Substitutions in a minibinder against a Panacea domain-containing protein

The binder covered a surface of helices and loops, with aromatic, aliphatic and charged side chains, on a Panacea domain-containing protein from Succinatimonas hippei.

Target sequence: MNARVLAHLIINFAVGQNRPVSNLMLQKLMYFCQLSYYRHENRRLITDCDFEAWFFGPVIRDVYIDYCMYGSNRIIFAPEEDAVLPDCVRRTLTVWLDRRPWEMVQVSHRDGGAWRTNYIEGQKNIIPDEDVRAEAVHYVDPI

Starting binder, 63 residues: MASDYTEEELLEFAKNQIAELGEPPDEKILIKTSRKVIKNAKKFSSLEELADQFIEELFPLEA

In silico complex, binder last:
């Protein structure tokens, strides 16, 4: 699916759980959904763009821009989408919505992960999808 | 409570939390953003919530 479609689904899911997310949390959740979908379905969830390696973890640039006006505030609205969240993605979101943003960033920074391998300060490098797929082999939702 | 700490103590806490994530962004931006968050510190019930707010306020400045 397109990155924007996934973003809208995540925002609306989070609002429905009474756990609205910030732009920071949205970016981390999109990344964990990508890892979870590779892990469980062996397929790419976001198909139209790659993540970039920013200081606070992986980011989809176009989605970041769409929600930059929120600053640090929680996002309470997105367009409705006809697409549905895959079951593994719904489970992943349910677990992560109760976690701190700090933990989301920390986990996205994990040693041997795709962000860590590609991060260079100030560069905002594209994270190659092959590195994301390699990280996903070891992905486990938090307990 | 975050309100039980001095501004200096809260700034040092912010620097340490960000340093755990890696090499921090520009120190001037870190200090300015941390002071903004600290002005609202009485809204936070724990140092963990305050730390979360530090990264939430710094993230929009990364662009």
């Amino acid at each position: 699916m397109n990155a924007r479609v996934l973003a809208h689904l995540i925002i609306n899911f989070a609002v429905g759980q009474n756990r609205p997310v910030s732009n920071l949390m949205l970016q981390k959740l999109m990344y964990f959904c990508q890892l979870s979908y590779y892990r469980h379905e062996n397929r790419r969830l976001i198909t139209d763009c790659d993540f970039e390696a920013w200081f606070f973890g992986p980011v989809i640039r176009d989605v970041y821009i769409d929600y930059c006006m929120y600053g640090s505030n929680r996002i309470i609205f997105a367009p409705e989408e006809d697409a549905v969240l895959p079951d593994c993605v719904r489970r992943t979101l349910t677990v992560w919505l109760d976690r701190r943003p700090w933990e989301m960033v920390q986990v996205s920074h994990r040693d041997g992960g795709a962000w860590r391998t590609n991060y260079i300060e100030g560069q905002k490098n594209i994270i190659p999808d092959e590195d994301v797929r390699a990280e996903a082999v070891h992905y486990v939702d938090p307990i | 409570m975050a309100s039980d700490y001095t501004e200096e103590e809260l700034l040092e806490f912010a620097k340490n939390q960000i340093a755990e994530l890696g090499e921090p962004p520009d120190e001037k931006i870190l200090i300015k953003t941390s002071r903004k968050v600290i002005k609202n510190a009485k809204k936070f019930s724990s140092l963990e919530e305050l730390a979360d707010q530090f990264i939430e306020e710094l993230f929009p400045l990364e662009a």

Every structure here, and every gain, loss or tie in binding, was computed rather than measured. Each mutant was built on and compared with the reference, the best design up to that point. Residues belong to the binder unless marked as the target's.

1. E20W/L21D/F59A was predicted to underperform the starting design by a wide margin. In helix 1, W20 lost contact with target W102, and D21 left target F56, W102 and V105 for a salt bridge with target R116. In helix 3, F59 had nestled among target N23, L24, Q27, F56, V59 and Y64, and alanine reached only part of that site. The new salt bridge probably could not repay the lost nonpolar packing.

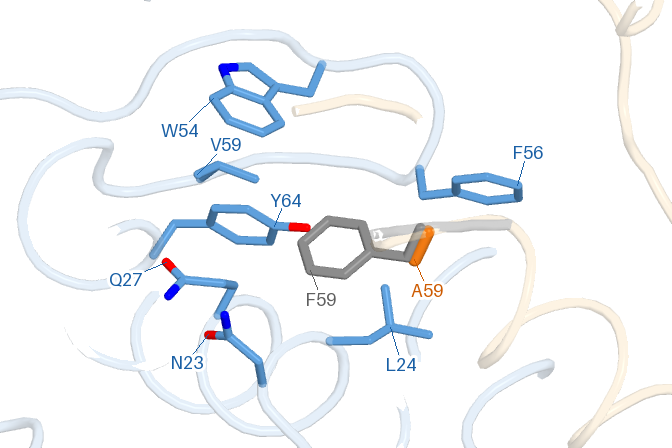
F59A beside target L24, F56 and Y64, with the old side chain gray, the new one orange and target residues blue. Dashes in these pictures mark polar contacts in a single prediction; the text counts only contacts that most of the models share.

2. For Q17D/A51S/I55Q, predicted binding was much weaker than that of the reference, and no reliable complex emerged. Q17 and A51 had only grazed the target, whereas I55 in helix 3 had rested against target L24, F56, P101 and W102. A polar amide in that hydrophobic patch was the likeliest cause, though it was not tested alone.

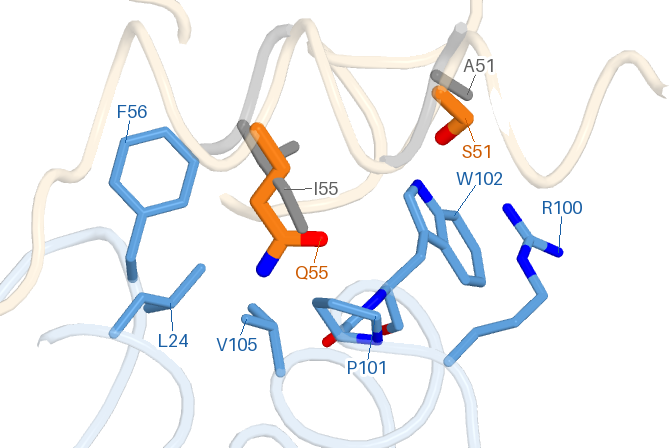
I55Q and A51S overlaid on the reference pose, near target L24, F56, R100 and W102.

3. Applied to the reference, I18Y/G22M disfavored binding in the model. I18 in helix 1 had lain against target F55 and F56, while the bulkier tyrosine made no stable contact. M22, in the following loop, reached target W115, R116 and Y119, but this apparently did not compensate.

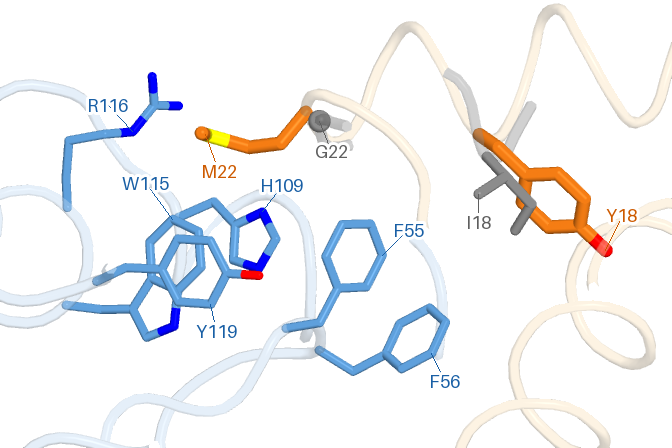
G22M and I18Y with target F55, F56, W115, R116 and Y119.

4. Q17I/A19K/P25I was predicted to underperform the reference. I17 made fuller contact with target W102 than glutamine had, and position 19 stayed clear of the target. Loop residue 25 lost its contact with target F55. That loss, or the removal of proline's backbone restraint, may have outweighed the gain.

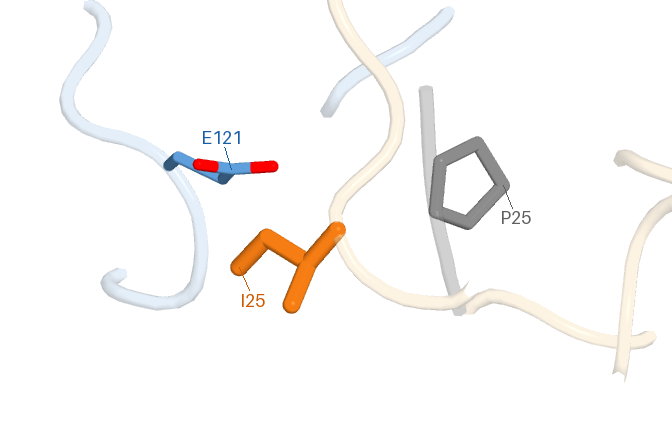
P25I near target E121, with the old binder overlaid on the new pose.

5. With D52K/F59Y, computed binding was far weaker, and the binder could not be placed with confidence. D52 in helix 3 had formed a salt bridge with target R100 and a hydrogen bond to the backbone of target W102. Lysine would be expected to repel the arginine and could not accept that bond, while tyrosine added a hydroxyl to a possibly tight site.

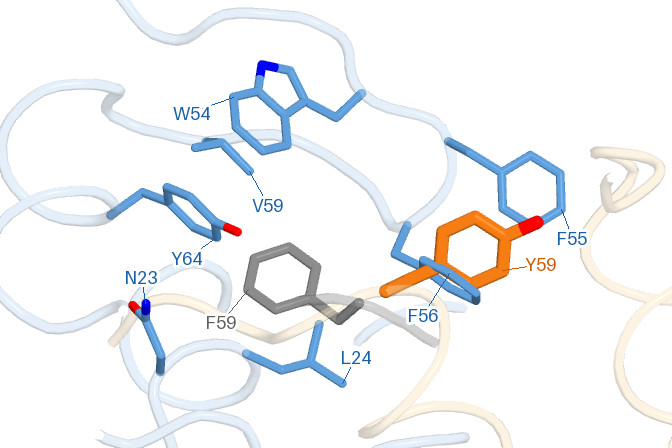
F59Y overlaid on the reference pose, among target N23, L24, F56, V59 and Y64.

6. E20K/E56L favored binding in the prediction and became the reference. K20 lay against target W102 as glutamate had, and a positive charge may suit the face of an indole ring better. L56 in helix 3 gave up a hydrogen bond to target S22 but stayed against target L24 and P101. No new contact explained the gain.

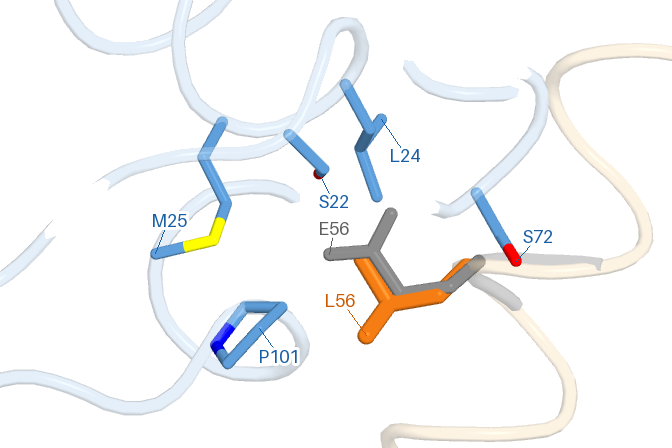
E56L with target S22, L24 and P101.

7. I55R/F59W/A63L was predicted to fall far short of the reference, with no dependable binding pose. Arginine brought a charge to the hydrophobic site of I55, tryptophan enlarged the closely surrounded F59, and leucine replaced the terminal alanine that had touched target W54 and Y64. Buried charge and crowding were both plausible causes.

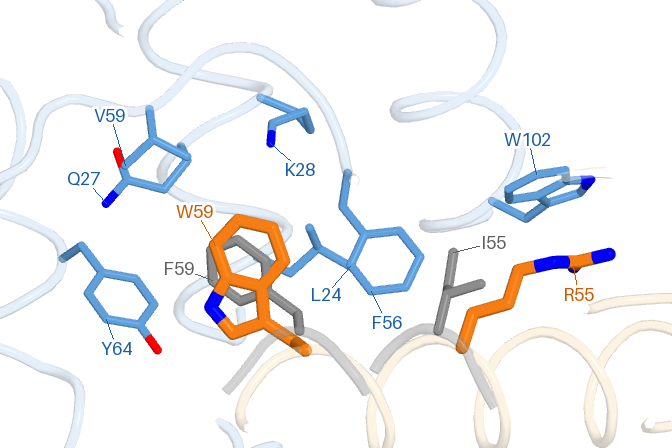
F59W and I55R with target L24, Q27, F56, Y64 and W102.

8. For P25Y/L56E, predicted binding was stronger, and this mutant became the reference, retaining K20. P25 had by now only brushed target F55, whereas tyrosine lay against both target F55 and F56, a natural pairing of aromatic rings. The restored E56 recovered its hydrogen bond to target S22, and E23 gained a salt bridge with target R116. Leucine at 56 was thus dispensable, though the two substitutions' contributions were not separated.

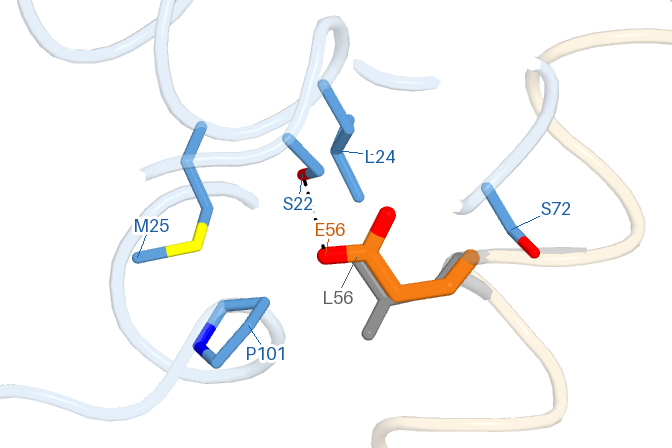
L56E with target S22, L24 and P101.

9. Applied to the reference, D52F/E56M/E62P strongly disfavored modelled binding, leaving no credible pose. It removed the carboxylates that had bonded to target R100 and the W102 backbone (D52), to target S22 (E56), and to the backbone of target F55 and F56 (E62). Proline may also have distorted the end of helix 3.

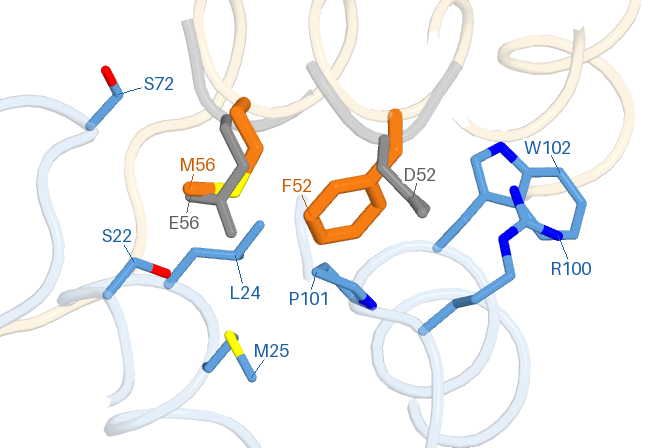
D52F and E56M overlaid on the reference pose, near target S22, R100 and W102.

10. L58M/F59W was predicted to underperform the reference greatly. M58 kept leucine's contact with target F56. W59 stayed in the phenylalanine site but traded target V59 for W54, while P60 lost target G71 and E62 lost its hydrogen bond to the target F56 backbone. The larger ring seemed to have displaced the end of the helix.

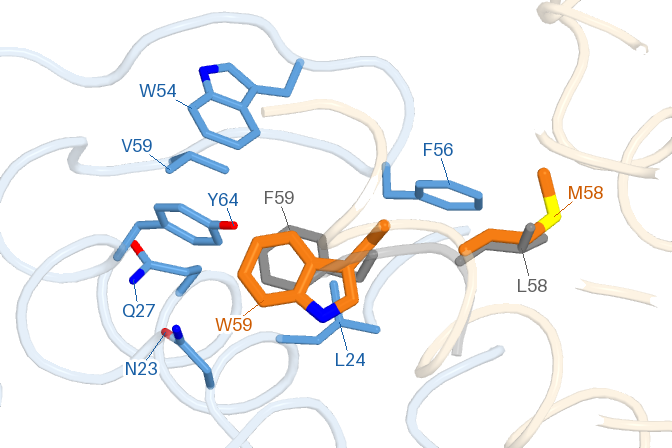
F59W and L58M with target L24, W54, F56, V59 and Y64.

11. With L21Y/E57L, computed binding was much weaker. Y21 touched target F55 and F56 but lost target W102 and V105, along with backbone hydrogen bonds to target H109 and R116. Nearby I18 and K20 also lost contacts, suggesting that the ring had shifted helix 1. L57 could not keep glutamate's hydrogen bond to target S72.

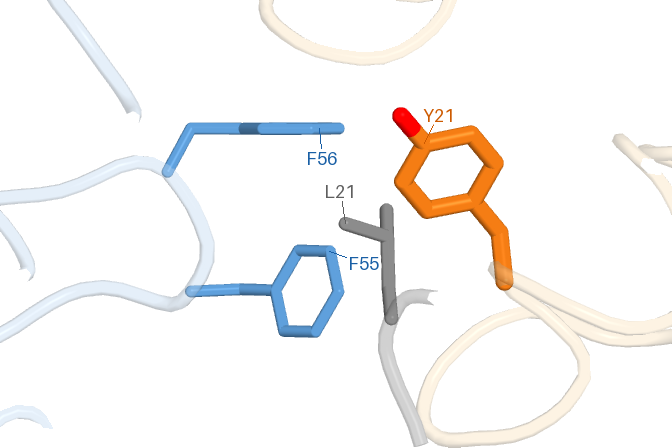
L21Y with target F55 and F56, the old binder overlaid on the new pose.

12. Q17R/A51G/P60A favored binding in the model and became the reference. R17 lay against target W102, which glutamine had only skimmed, possibly forming a cation–π interaction. G51 made no stable contact, and A60 kept proline's contacts with target Y64 and G71. L21 gained packing against target F55 and H109 but lost its backbone hydrogen bonds. The gain could not be assigned to one substitution.

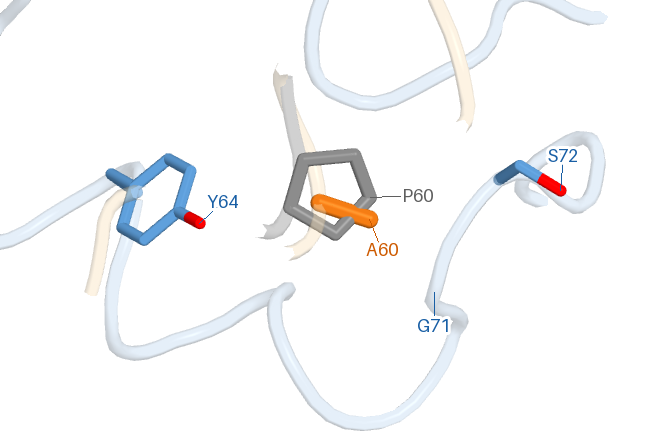
P60A with target Y64, G71 and S72.

13. S46N/E56T was predicted to perform like the reference and was not kept. Loop residue 46 remained at the fringe of target R100. T56 exchanged target S22 and L24 for contact with target S72, again suggesting that the hydrogen bond to S22 was optional.

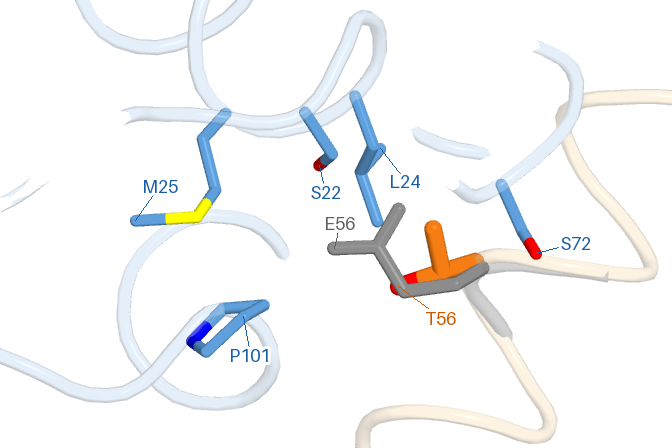
E56T with target S22, L24 and S72.

14. For I55S/L58V/E62M, predicted binding was far weaker, with no trustworthy complex. Serine and valine shortened two side chains that had met target F56, and methionine could not maintain the salt bridge that E62 now made with target K124. Lost hydrophobic bulk and lost charge pairing may both have mattered.

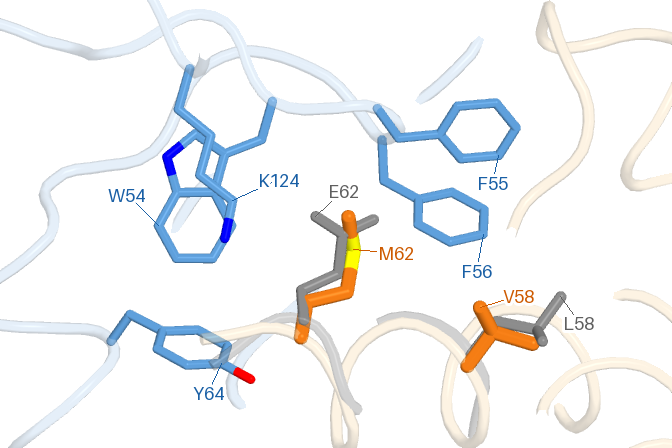
E62M and L58V with target W54, F56 and K124.

15. Applied to the reference, L21V/D52S disfavored predicted binding. The shorter V21 kept target F55 and H109 and gained W115, but no longer reached target F56, W102 or V105. S52 touched only target P101, without the salt bridge or hydrogen bond of aspartate. Both substitutions appeared to loosen the hold around target W102.

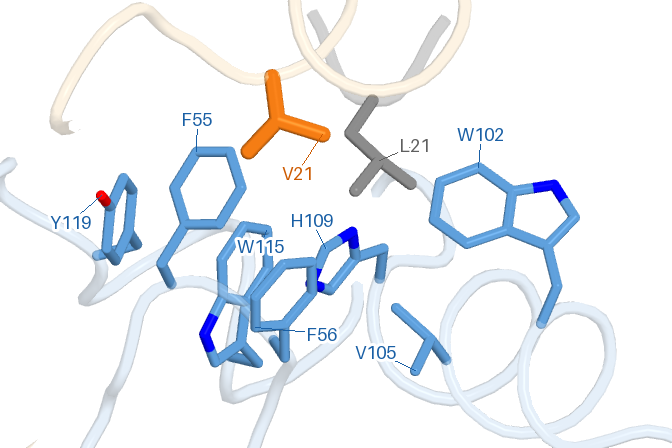
L21V with target F55, F56, W102, V105 and H109.

16. L21F/D52E was predicted to underperform the reference by a large margin. F21 touched the same target residues as leucine. E52 kept the hydrogen bond to the target W102 backbone but lost the salt bridge with target R100. In the loop, E23 lost its salt bridge with target R116 and Y25 left target F56. Similar chemistry was apparently not enough when the side chains grew.

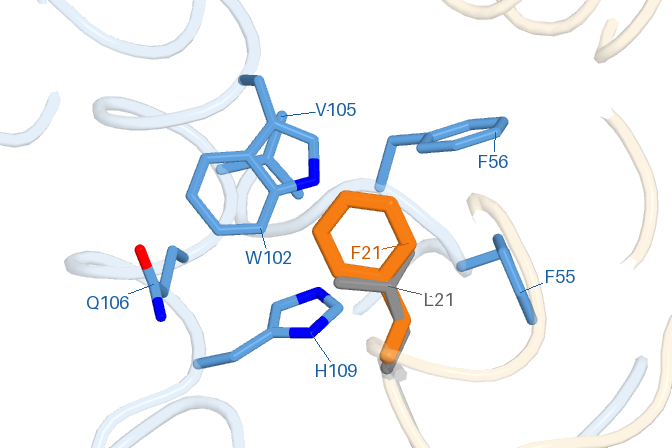
L21F with target F55, F56, W102, V105 and H109.

17. With E48L/F59Y/E62R, computed binding was much weaker. L48 in helix 3 drew away from target R100, and Y59 lost target Q27 and V59 and its backbone hydrogen bond to target Y64. R62 made no lasting contact, consistent with repulsion from target K124, the former partner of glutamate.

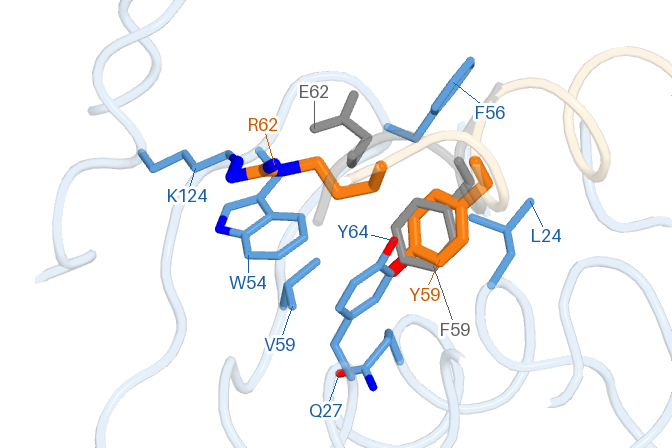
F59Y and E62R with target Q27, V59, Y64 and K124.

18. Y25R/E49D was binding-neutral in the prediction and was not kept. R25 retained target F55 but not F56, and E23 lost its salt bridge with target R116. D49 in helix 3 formed a salt bridge with target R100, which glutamate had scarcely reached. The gains and losses may have cancelled.

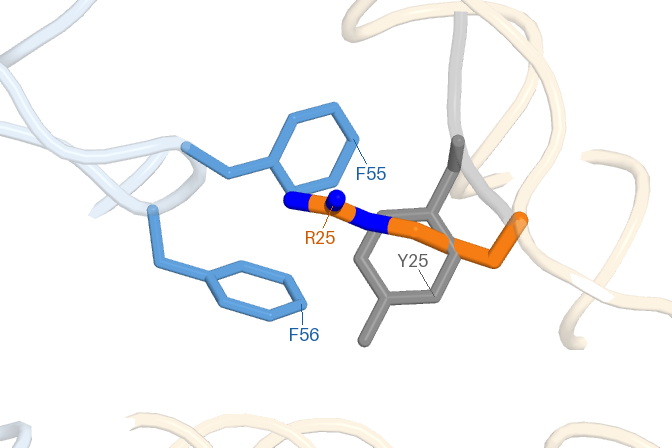
Y25R with target F55 and F56.

The best design overall was mutant 12, carrying Q17R/E20K/P25Y/A51G/P60A. It was predicted to bind far better than the starting design, with a confidently modelled interface.

Final binder: MASDYTEEELLEFAKNRIAKLGEPYDEKILIKTSRKVIKNAKKFSSLEELGDQFIEELFALEA

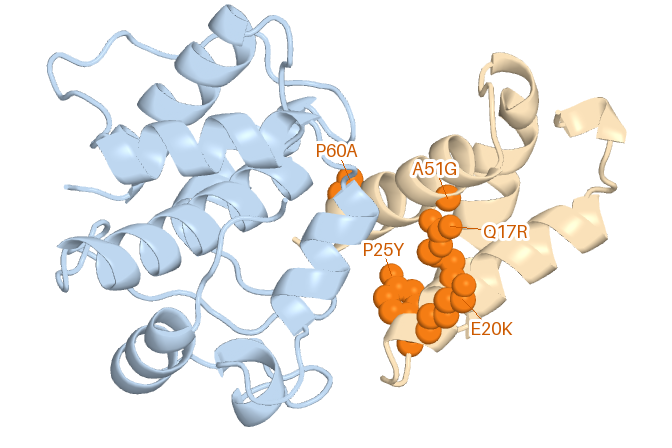
The final complex, with the target pale blue, the binder pale orange and side chains differing from the start as orange spheres.

Because substitutions always came in groups, preferences at single positions remained inferences. The predictions favored a closely fitted hydrophobic core: I18, L21, I55 and L58 around target F56, with L21 and I55 also against target W102, and F59 between target L24, V59 and Y64. They also favored D52 facing target R100 and the W102 backbone, and E62 near target K124.

At the rim, the favored designs placed long, positive side chains at 17 and 20 beside target W102, and tyrosine at 25 against target F55 and F56, although arginine there was tolerated alongside E49D. Position 56 accepted glutamate, leucine or threonine. The predictions argued against polar or charged residues at 55, larger or smaller side chains at 21 and 59, and replacing the acids at 52 and 62, even with glutamate at 52.